Biochemist: The target is a Fis family transcriptional regulator from Catenovulum, and the binder is a nanobody.

Target sequence: MNKKQIKKTEKQIIEQLTKVCHLALAQIEGFVWLTHKVNYDQLQSSLIVICVFDTQASASQAQLKQQQITLKDWIVEHLKTVNICLNKPDKQIKLDNEQACEKQHQGNWHARISQL

Starting nanobody: QVQLVESGGGLVQAGGSLRLSCAASGSTVGLLFVGWYRQAPGKQRDFLAVIGFGDRTYYADSVKGRFTISRDNAKNTAYLQMNSLKVEDTAVYYCAASLIGPVDMDYWGQGTQVTVSS

What is the site like?

Structural biologist: It comprises a target strand, Val32 to His36, and nearby helices and loops bearing Ile14, Thr18, Glu98 and Trp109. Numbering is sequential along each chain, with no antibody scheme. All structures and binding outcomes here are computed predictions, not measurements.

Biochemist: The first variant changes binder isoleucine 100 and aspartate 106, both in CDR3, to tryptophan. Ile100 lies against target Ile14, Leu17, Thr18 and Leu34, and Asp106 against Ile14. Is it true that binding would be unaffected?

Structural biologist: No, predicted binding drops. No reliable pose emerges, so I can only suggest that two indole rings are too bulky here.

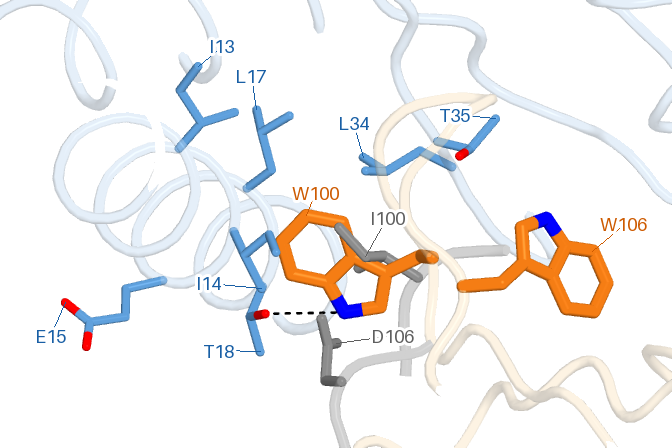
Isoleucine 100 and aspartate 106 to tryptophan near target Ile14 and Thr18, with old side chains gray, new ones orange and target residues blue. Dashes in these pictures mark polar contacts in a single prediction; some don't hold up in repeat predictions, and the text doesn't count them.

Biochemist: Binder Tyr58, in CDR2, touches and hydrogen-bonds to target Asn108, while Leu99 meets target Thr18. Would tyrosine 58 to asparagine with leucine 99 to phenylalanine make the binder better?

Structural biologist: Probably not; it looks worse, and its placement is uncertain. Asparagine may be too short to reach tyrosine's partner.

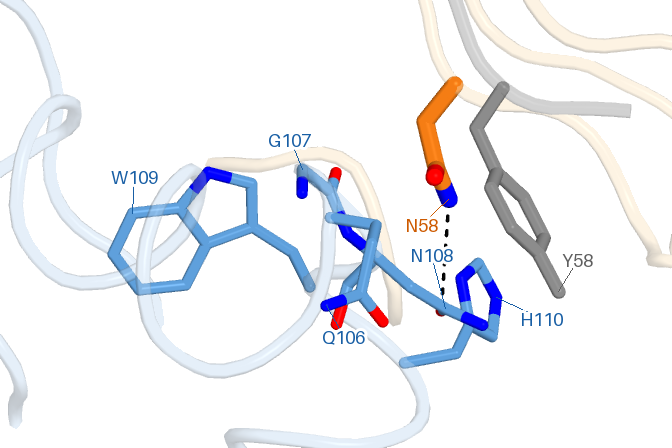
Tyrosine 58 to asparagine, with target Asn108 and Trp109.

Biochemist: Binder Gly101 grazes target Trp33, Leu34 and Thr35, and Val103 rests on target His110. Does glycine 101 to arginine with valine 103 to isoleucine compromise binding?

Structural biologist: Yes, severely, the prediction says. There is no dependable pose, but a glycine so near the strand may leave no room for arginine.

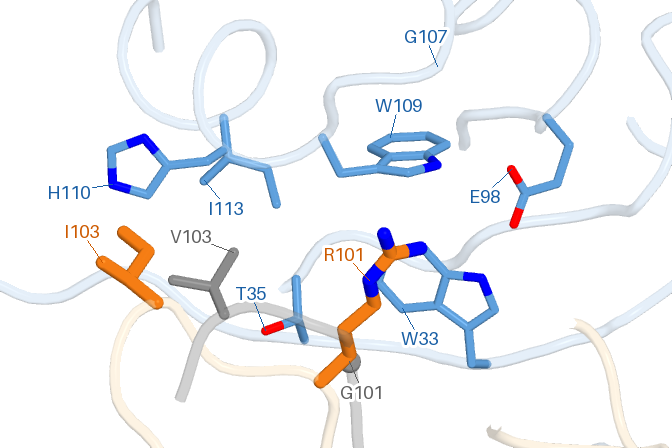
Glycine 101 to arginine and valine 103 to isoleucine, with target Trp33 and His110.

Biochemist: Take isoleucine 100 and glycine 101 both to tryptophan, where the binder meets the target's Ile14 helix and Leu34 strand. Would binding stay the same?

Structural biologist: No, it is expected to fall. The complex is poorly defined; adjacent large rings could crowd the space between helix and strand.

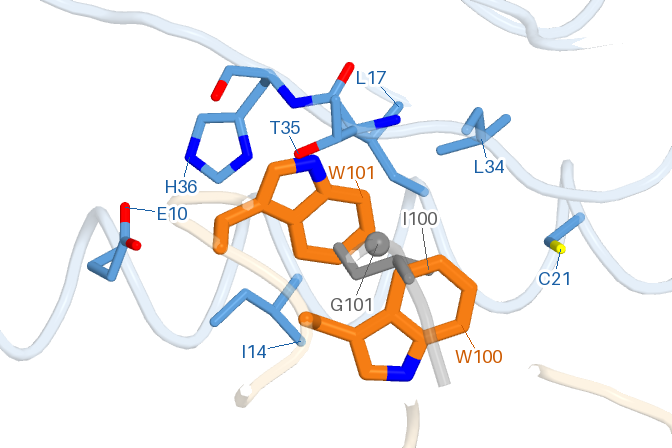
Isoleucine 100 and glycine 101 to tryptophan, with target Ile14, Leu17 and Leu34.

Biochemist: Beside the strand-grazing Gly101, binder Pro102 sits against target Trp33 and Trp109. Would glycine 101 to glutamine with proline 102 to phenylalanine help?

Structural biologist: Probably not; it looks far worse, with no trustworthy placement. Flexible glycine followed by rigid proline may give the loop a shape it needs.

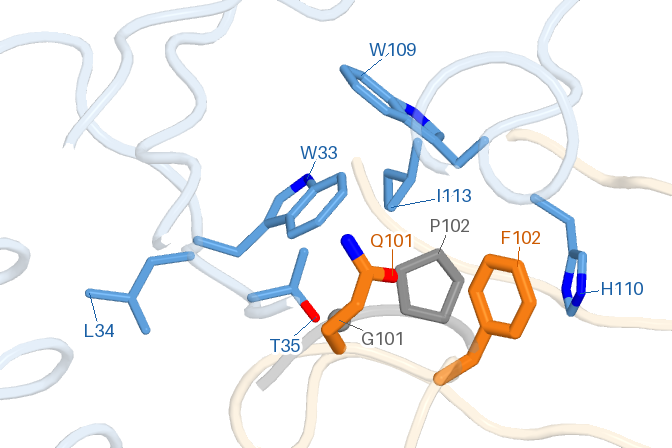
Glycine 101 to glutamine and proline 102 to phenylalanine, laid onto the earlier pose near target Trp33 and Trp109.

Biochemist: Binder Asp104 lies near the like-charged target Glu10, and Asp106 touches target Ile14. Does aspartate 104 to serine with aspartate 106 to asparagine compromise binding relative to the start?

Structural biologist: No, it's a predicted improvement, and becomes the best design so far. Ser104 lightly brushes target Glu10, Ile14 and His36, while Asn106 keeps the Ile14 contact. Relief of charge repulsion is the likely reason, though the two replacements can't be separated.

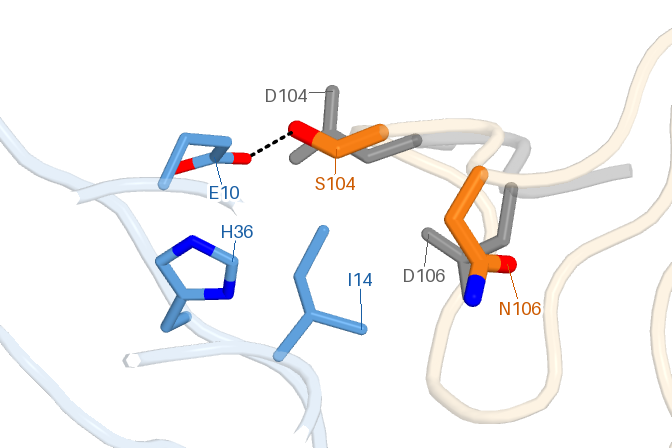
Aspartate 104 to serine and aspartate 106 to asparagine, with target Glu10, Ile14 and His36.

Biochemist: On that design, consider tyrosine 58 to asparagine and asparagine 106 to serine, whose partners are target Asn108 and Ile14 respectively. Is it true that binding would be unchanged?

Structural biologist: No, computed binding drops. Asn58 holds no lasting contact, Ser106 only skims Ile14, and binder Arg56 loses a salt bridge to target Glu98. The shorter side chains seem to give up useful packing.

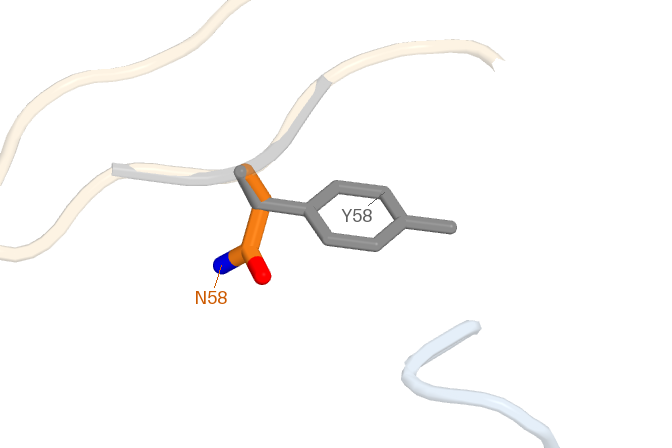
Tyrosine 58 to asparagine, with the old binder laid onto the new pose and no target residue close enough to draw.

Biochemist: Binder Phe33 and Pro102 both touch target Trp33. Pro102 also meets target His110, with a backbone hydrogen bond, and Arg56 pairs with target Glu98. Would phenylalanine 33 to valine, arginine 56 to histidine and proline 102 to serine improve things?

Structural biologist: Probably not; it looks far worse. No pose is convincing, but smaller side chains would cover the target's tryptophan less, and mostly neutral histidine is a poor partner for glutamate.

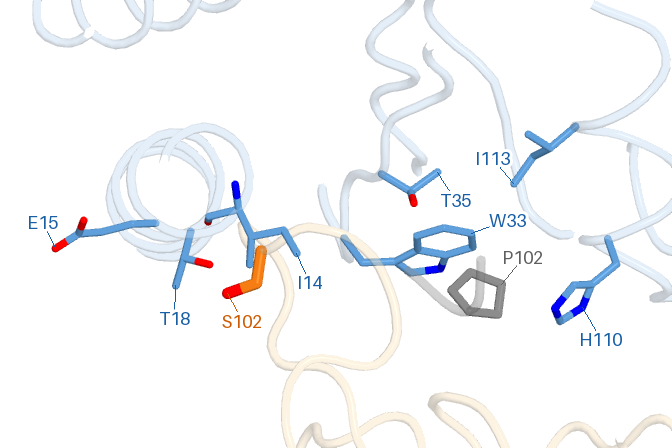
Proline 102 to serine, laid onto the earlier pose near target Trp33 and His110.

Biochemist: Binder Val29, in CDR1, has no stable contact, whereas Phe53, in CDR2, lies on target Val32, Asp54 and Glu98. Does valine 29 to isoleucine with phenylalanine 53 to tyrosine compromise binding?

Structural biologist: No, it is predicted to roughly match the best design so far, which stays. Ile29 remains unengaged, Tyr53 meets target Val32, Trp33 and Glu98, and binder Tyr58 loses its hydrogen bond to target Asn108. One aromatic ring apparently serves about as well as the other.

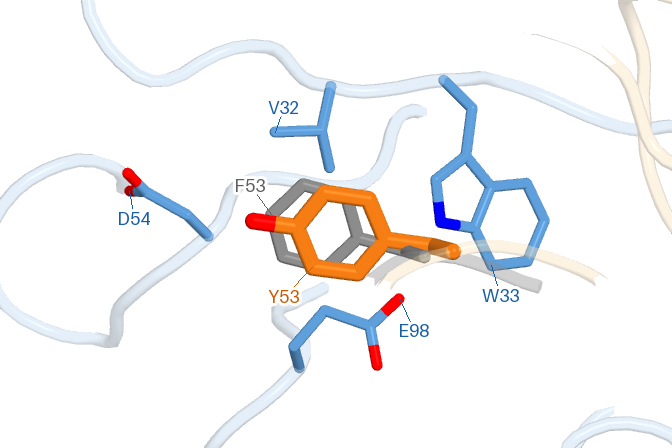
Phenylalanine 53 to tyrosine, with target Val32, Trp33, Asp54 and Glu98.

Biochemist: Now take leucine 31 to phenylalanine, phenylalanine 53 to tyrosine and valine 103 to threonine. Binder Leu31 has no regular partner, Phe53 sits by target Val32 as before, and Val103 touches target Ile113. Would binding be unaffected?

Structural biologist: No, predicted binding rises greatly, and all three are carried forward. Thr103 keeps the Ile113 contact and hydrogen-bonds to target Thr35 and the His36 backbone. Binder Gly101 and Ser104 also gain bonds to Thr35, although Ile100 leaves target Ile14. Phe31 makes no persistent contact, and Tyr53 packs as in the previous variant. That points, without proof, to threonine, which has valine's shape but offers a hydroxyl to the strand's polar groups.

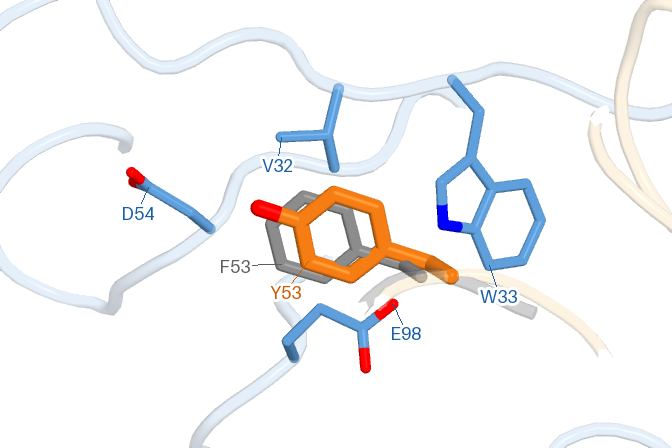
Phenylalanine 53 to tyrosine, beside target Val32, Trp33 and Glu98.

Biochemist: Binder Tyr53 now touches target Val32, Trp33 and Glu98, and Leu99 target Thr18. Ser104 meets target Ile14 and hydrogen-bonds to Thr35 and His36. Would tyrosine 53 to aspartate, leucine 99 to arginine and serine 104 to asparagine make a better binder?

Structural biologist: Probably not; it looks far worse and finds no clear pose. Aspartate could repel target Glu98, and asparagine may disturb serine's bonds.

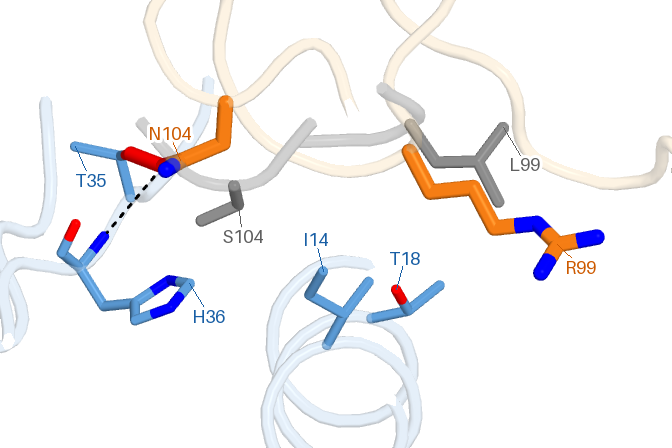
Serine 104 to asparagine and leucine 99 to arginine, with target Thr18, Thr35 and His36.

Biochemist: Starting from those same contacts, does tyrosine 53 to arginine with serine 104 to alanine compromise binding?

Structural biologist: Yes, the modelled loss is large, and the pose is unresolved. Alanine lacks the hydroxyl that bonds to target Thr35 and His36, a plausible cost, but this variant cannot divide the effect between the two replacements.

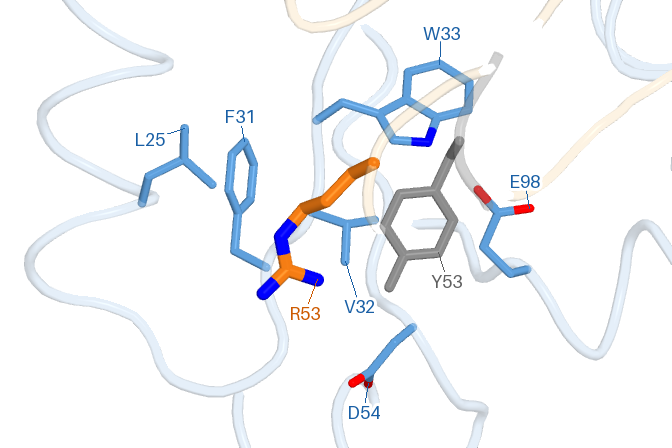
Tyrosine 53 to arginine, with target Val32, Asp54 and Glu98.

Biochemist: Binder Leu99 touches target Thr18, and Ile100 target Thr18, Cys21 and Leu34. Gly101's backbone bonds to target Leu34 and Thr35. Is it true that leucine 99 to asparagine, isoleucine 100 to valine and glycine 101 to valine would leave binding unaffected?

Structural biologist: No, expected binding falls sharply. Without a credible pose, I can only infer lost hydrophobic surface and a branched side chain obstructing the approach to the strand.

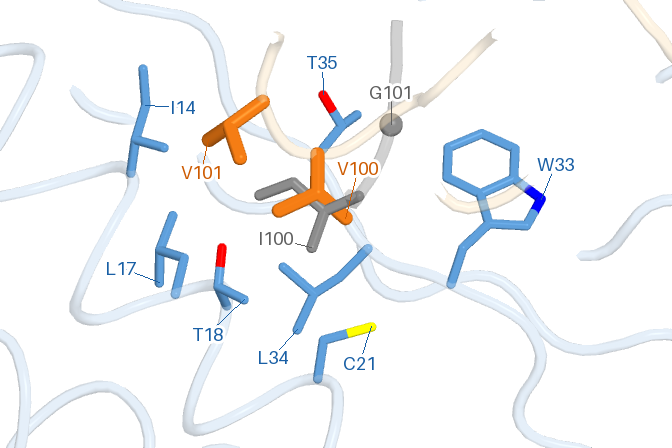
Isoleucine 100 and glycine 101 to valine, with target Thr18, Leu34 and Thr35.

Biochemist: Binder Thr103 and Ser104 both bond to target Thr35 and His36. Would threonine 103 to valine with serine 104 to asparagine be better?

Structural biologist: Probably not; it looks worse. Val103 retains only packing against target Ile113, Asn104 only a bond to the target's His36 backbone, and Gly101 loses its Thr35 bond. This supports the idea that the small hydroxyl side chains hold the loop against the strand.

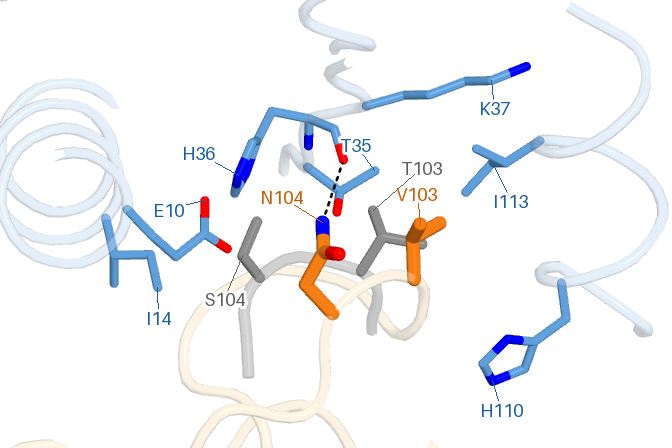
Threonine 103 to valine and serine 104 to asparagine, with target Thr35, His36 and Ile113.

Biochemist: Binder Ile100 nestles among target Thr18, Cys21 and Leu34, with Ser104 bonded to the strand. Does isoleucine 100 to phenylalanine with serine 104 to asparagine compromise binding?

Structural biologist: Yes, it is predicted to. Phe100 reaches target Ile14, Leu17, Leu34 and Thr35, and Asn104 still bonds to Thr35 and His36. However, Gly101 loses its backbone bond to Leu34, and Thr103 its bonds to Thr35. The ring's packing apparently doesn't make up for them.

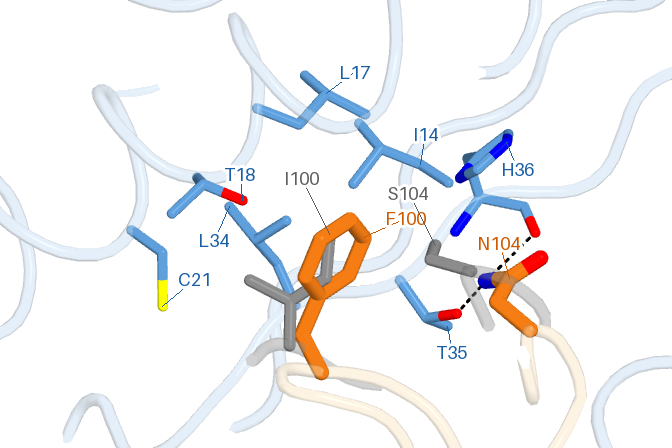
Isoleucine 100 to phenylalanine and serine 104 to asparagine, with target Leu17, Leu34 and Thr35.

Biochemist: Binder Tyr58 leans on target Asn108, with Ile100 and Ser104 placed as before. Would tyrosine 58 to methionine, isoleucine 100 to threonine and serine 104 to glutamine leave binding as it is?

Structural biologist: No, computed binding drops steeply. Met58 has no consistent partner. Thr100 keeps target Thr18 and gains a backbone bond to Thr35, but loses Cys21 and Leu34, while Gln104 holds only target His36. Binder Gly101 and Thr103 lose their Thr35 bonds, and new contacts elsewhere, including with target His22, seem insufficient to compensate.

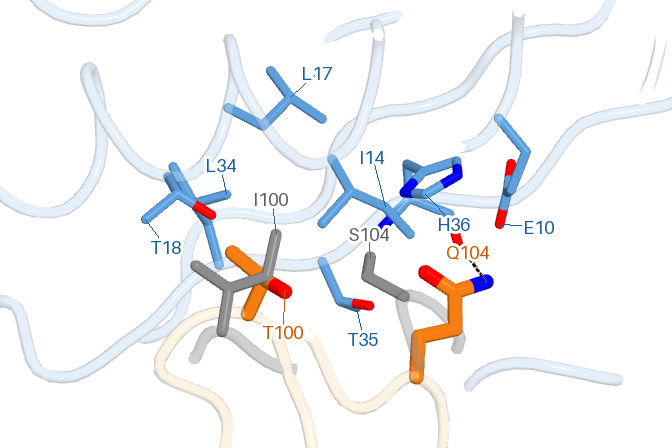
Isoleucine 100 to threonine and serine 104 to glutamine, with target Thr18, Thr35 and His36.

Biochemist: Binder Phe33 touches target Trp33, Arg56 pairs with target Glu98, and Thr103 bonds to the strand. Would phenylalanine 33 to valine, arginine 56 to histidine and threonine 103 to glutamine improve the binder?

Structural biologist: Probably not; it looks far worse, and sits differently. Val33 still meets target Trp33, but His56 moves to target Leu25 and Gln103 to target Asn39. Losing the salt bridge and strand bonds together may remove what orients the binder.

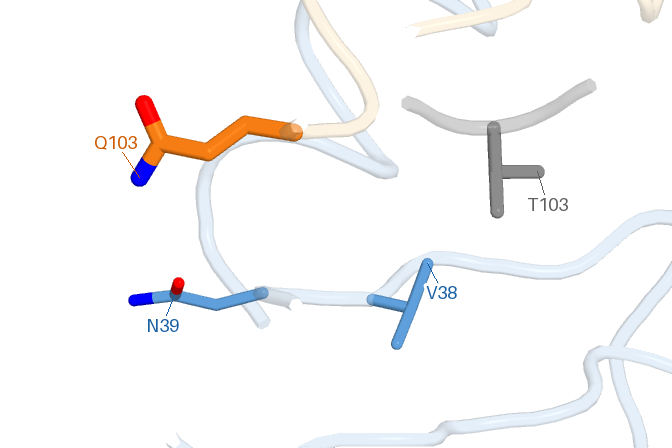
Threonine 103 to glutamine near target Val38 and Asn39, with the old binder laid onto the new pose.

Biochemist: Binder Ile100 contacts target Thr18, Cys21 and Leu34, Gly101 bonds to the strand, and Pro102 rests on target Trp33. Do isoleucine 100 to methionine, glycine 101 to tyrosine and proline 102 to leucine compromise binding?

Structural biologist: Yes, heavily, in the prediction. All three pack widely, adding target Leu17, Ile14 and Trp109 respectively, among other contacts. Yet binder positions 101, 103 and 104 lose backbone bonds to the strand, and Arg56 trades target Glu98 for Glu102. Hydrophobic bulk seems a poor substitute for a close backbone fit.

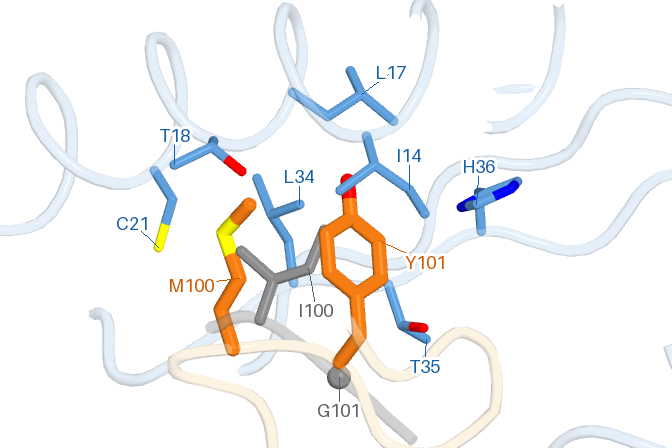
Isoleucine 100 to methionine and glycine 101 to tyrosine, with target Ile14, Leu17 and Leu34.

Biochemist: Binder Tyr53 lies against target Val32, Trp33 and Glu98, and Leu99 against target Thr18. Is it true that tyrosine 53 to arginine with leucine 99 to tryptophan would leave binding unaffected?

Structural biologist: No, predicted binding rises greatly, and both are kept. Arg53 touches Val32 and joins Arg56 in salt-bridging Glu98, while Trp99 hardly reaches Thr18. Binder Phe47, in the framework, gains contact with target His110, and Tyr58 meets target Trp109 and hydrogen-bonds to His110. Binder Ile100 loses target Leu34, Gly101 its bond to target Thr35, and Thr103 its packing against target Ile113.

Charge pairing is a plausible cause, though tryptophan may contribute. The earlier drop with Arg53 therefore probably reflects the accompanying Ala104.

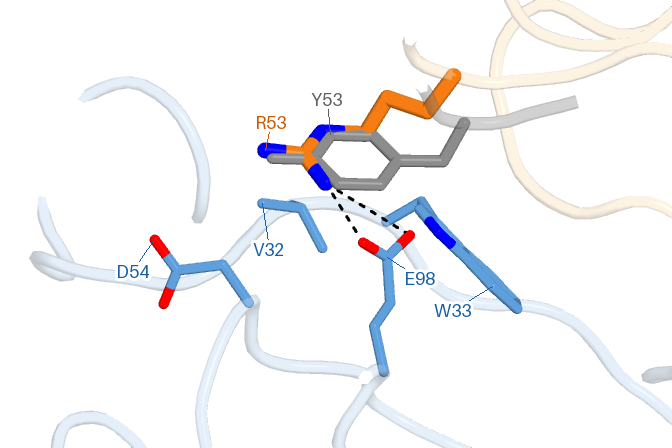
Tyrosine 53 to arginine, beside target Val32, Trp33, Asp54 and Glu98.

Biochemist: Which design is best overall?

Structural biologist: That one, which has a confidently modelled interface and is predicted to bind far better than the start. It carries Phe31, Arg53, Trp99, Thr103, Ser104 and Asn106.

Final sequence: QVQLVESGGGLVQAGGSLRLSCAASGSTVGFLFVGWYRQAPGKQRDFLAVIGRGDRTYYADSVKGRFTISRDNAKNTAYLQMNSLKVEDTAVYYCAASWIGPTSMNYWGQGTQVTVSS

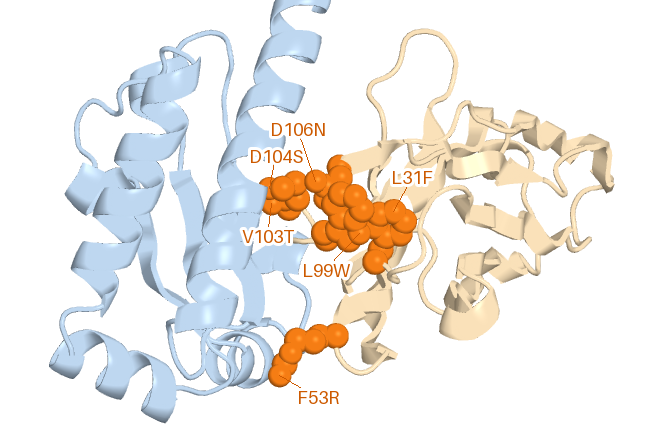
The whole final complex, target pale blue and binder pale orange, with side chains that differ from the start as orange spheres.

Biochemist: So what does this target want from a binder?

Structural biologist: The predictions favor a CDR3 fitted closely to the target strand. That means a medium-sized hydrophobic Ile100 against target Leu17, Thr18 and Cys21, Gly101 pairing backbones with target Leu34, and Pro102 against target Trp33 and Trp109. Small hydroxyl side chains at binder 103 and 104 then bond to target Thr35 and His36. Around that loop, they favor binder arginines at 53 and 56 for target Glu98, and aromatic rings at binder 33 and 58, for target Trp33 and the Gly107 to His110 stretch respectively.

They disfavor acidic residues near target Glu10 or Glu98, extra bulk at binder 100 to 102, and giving up the hydroxyls at 103 and 104. Since every variant combines replacements, each position's preference remains an inference.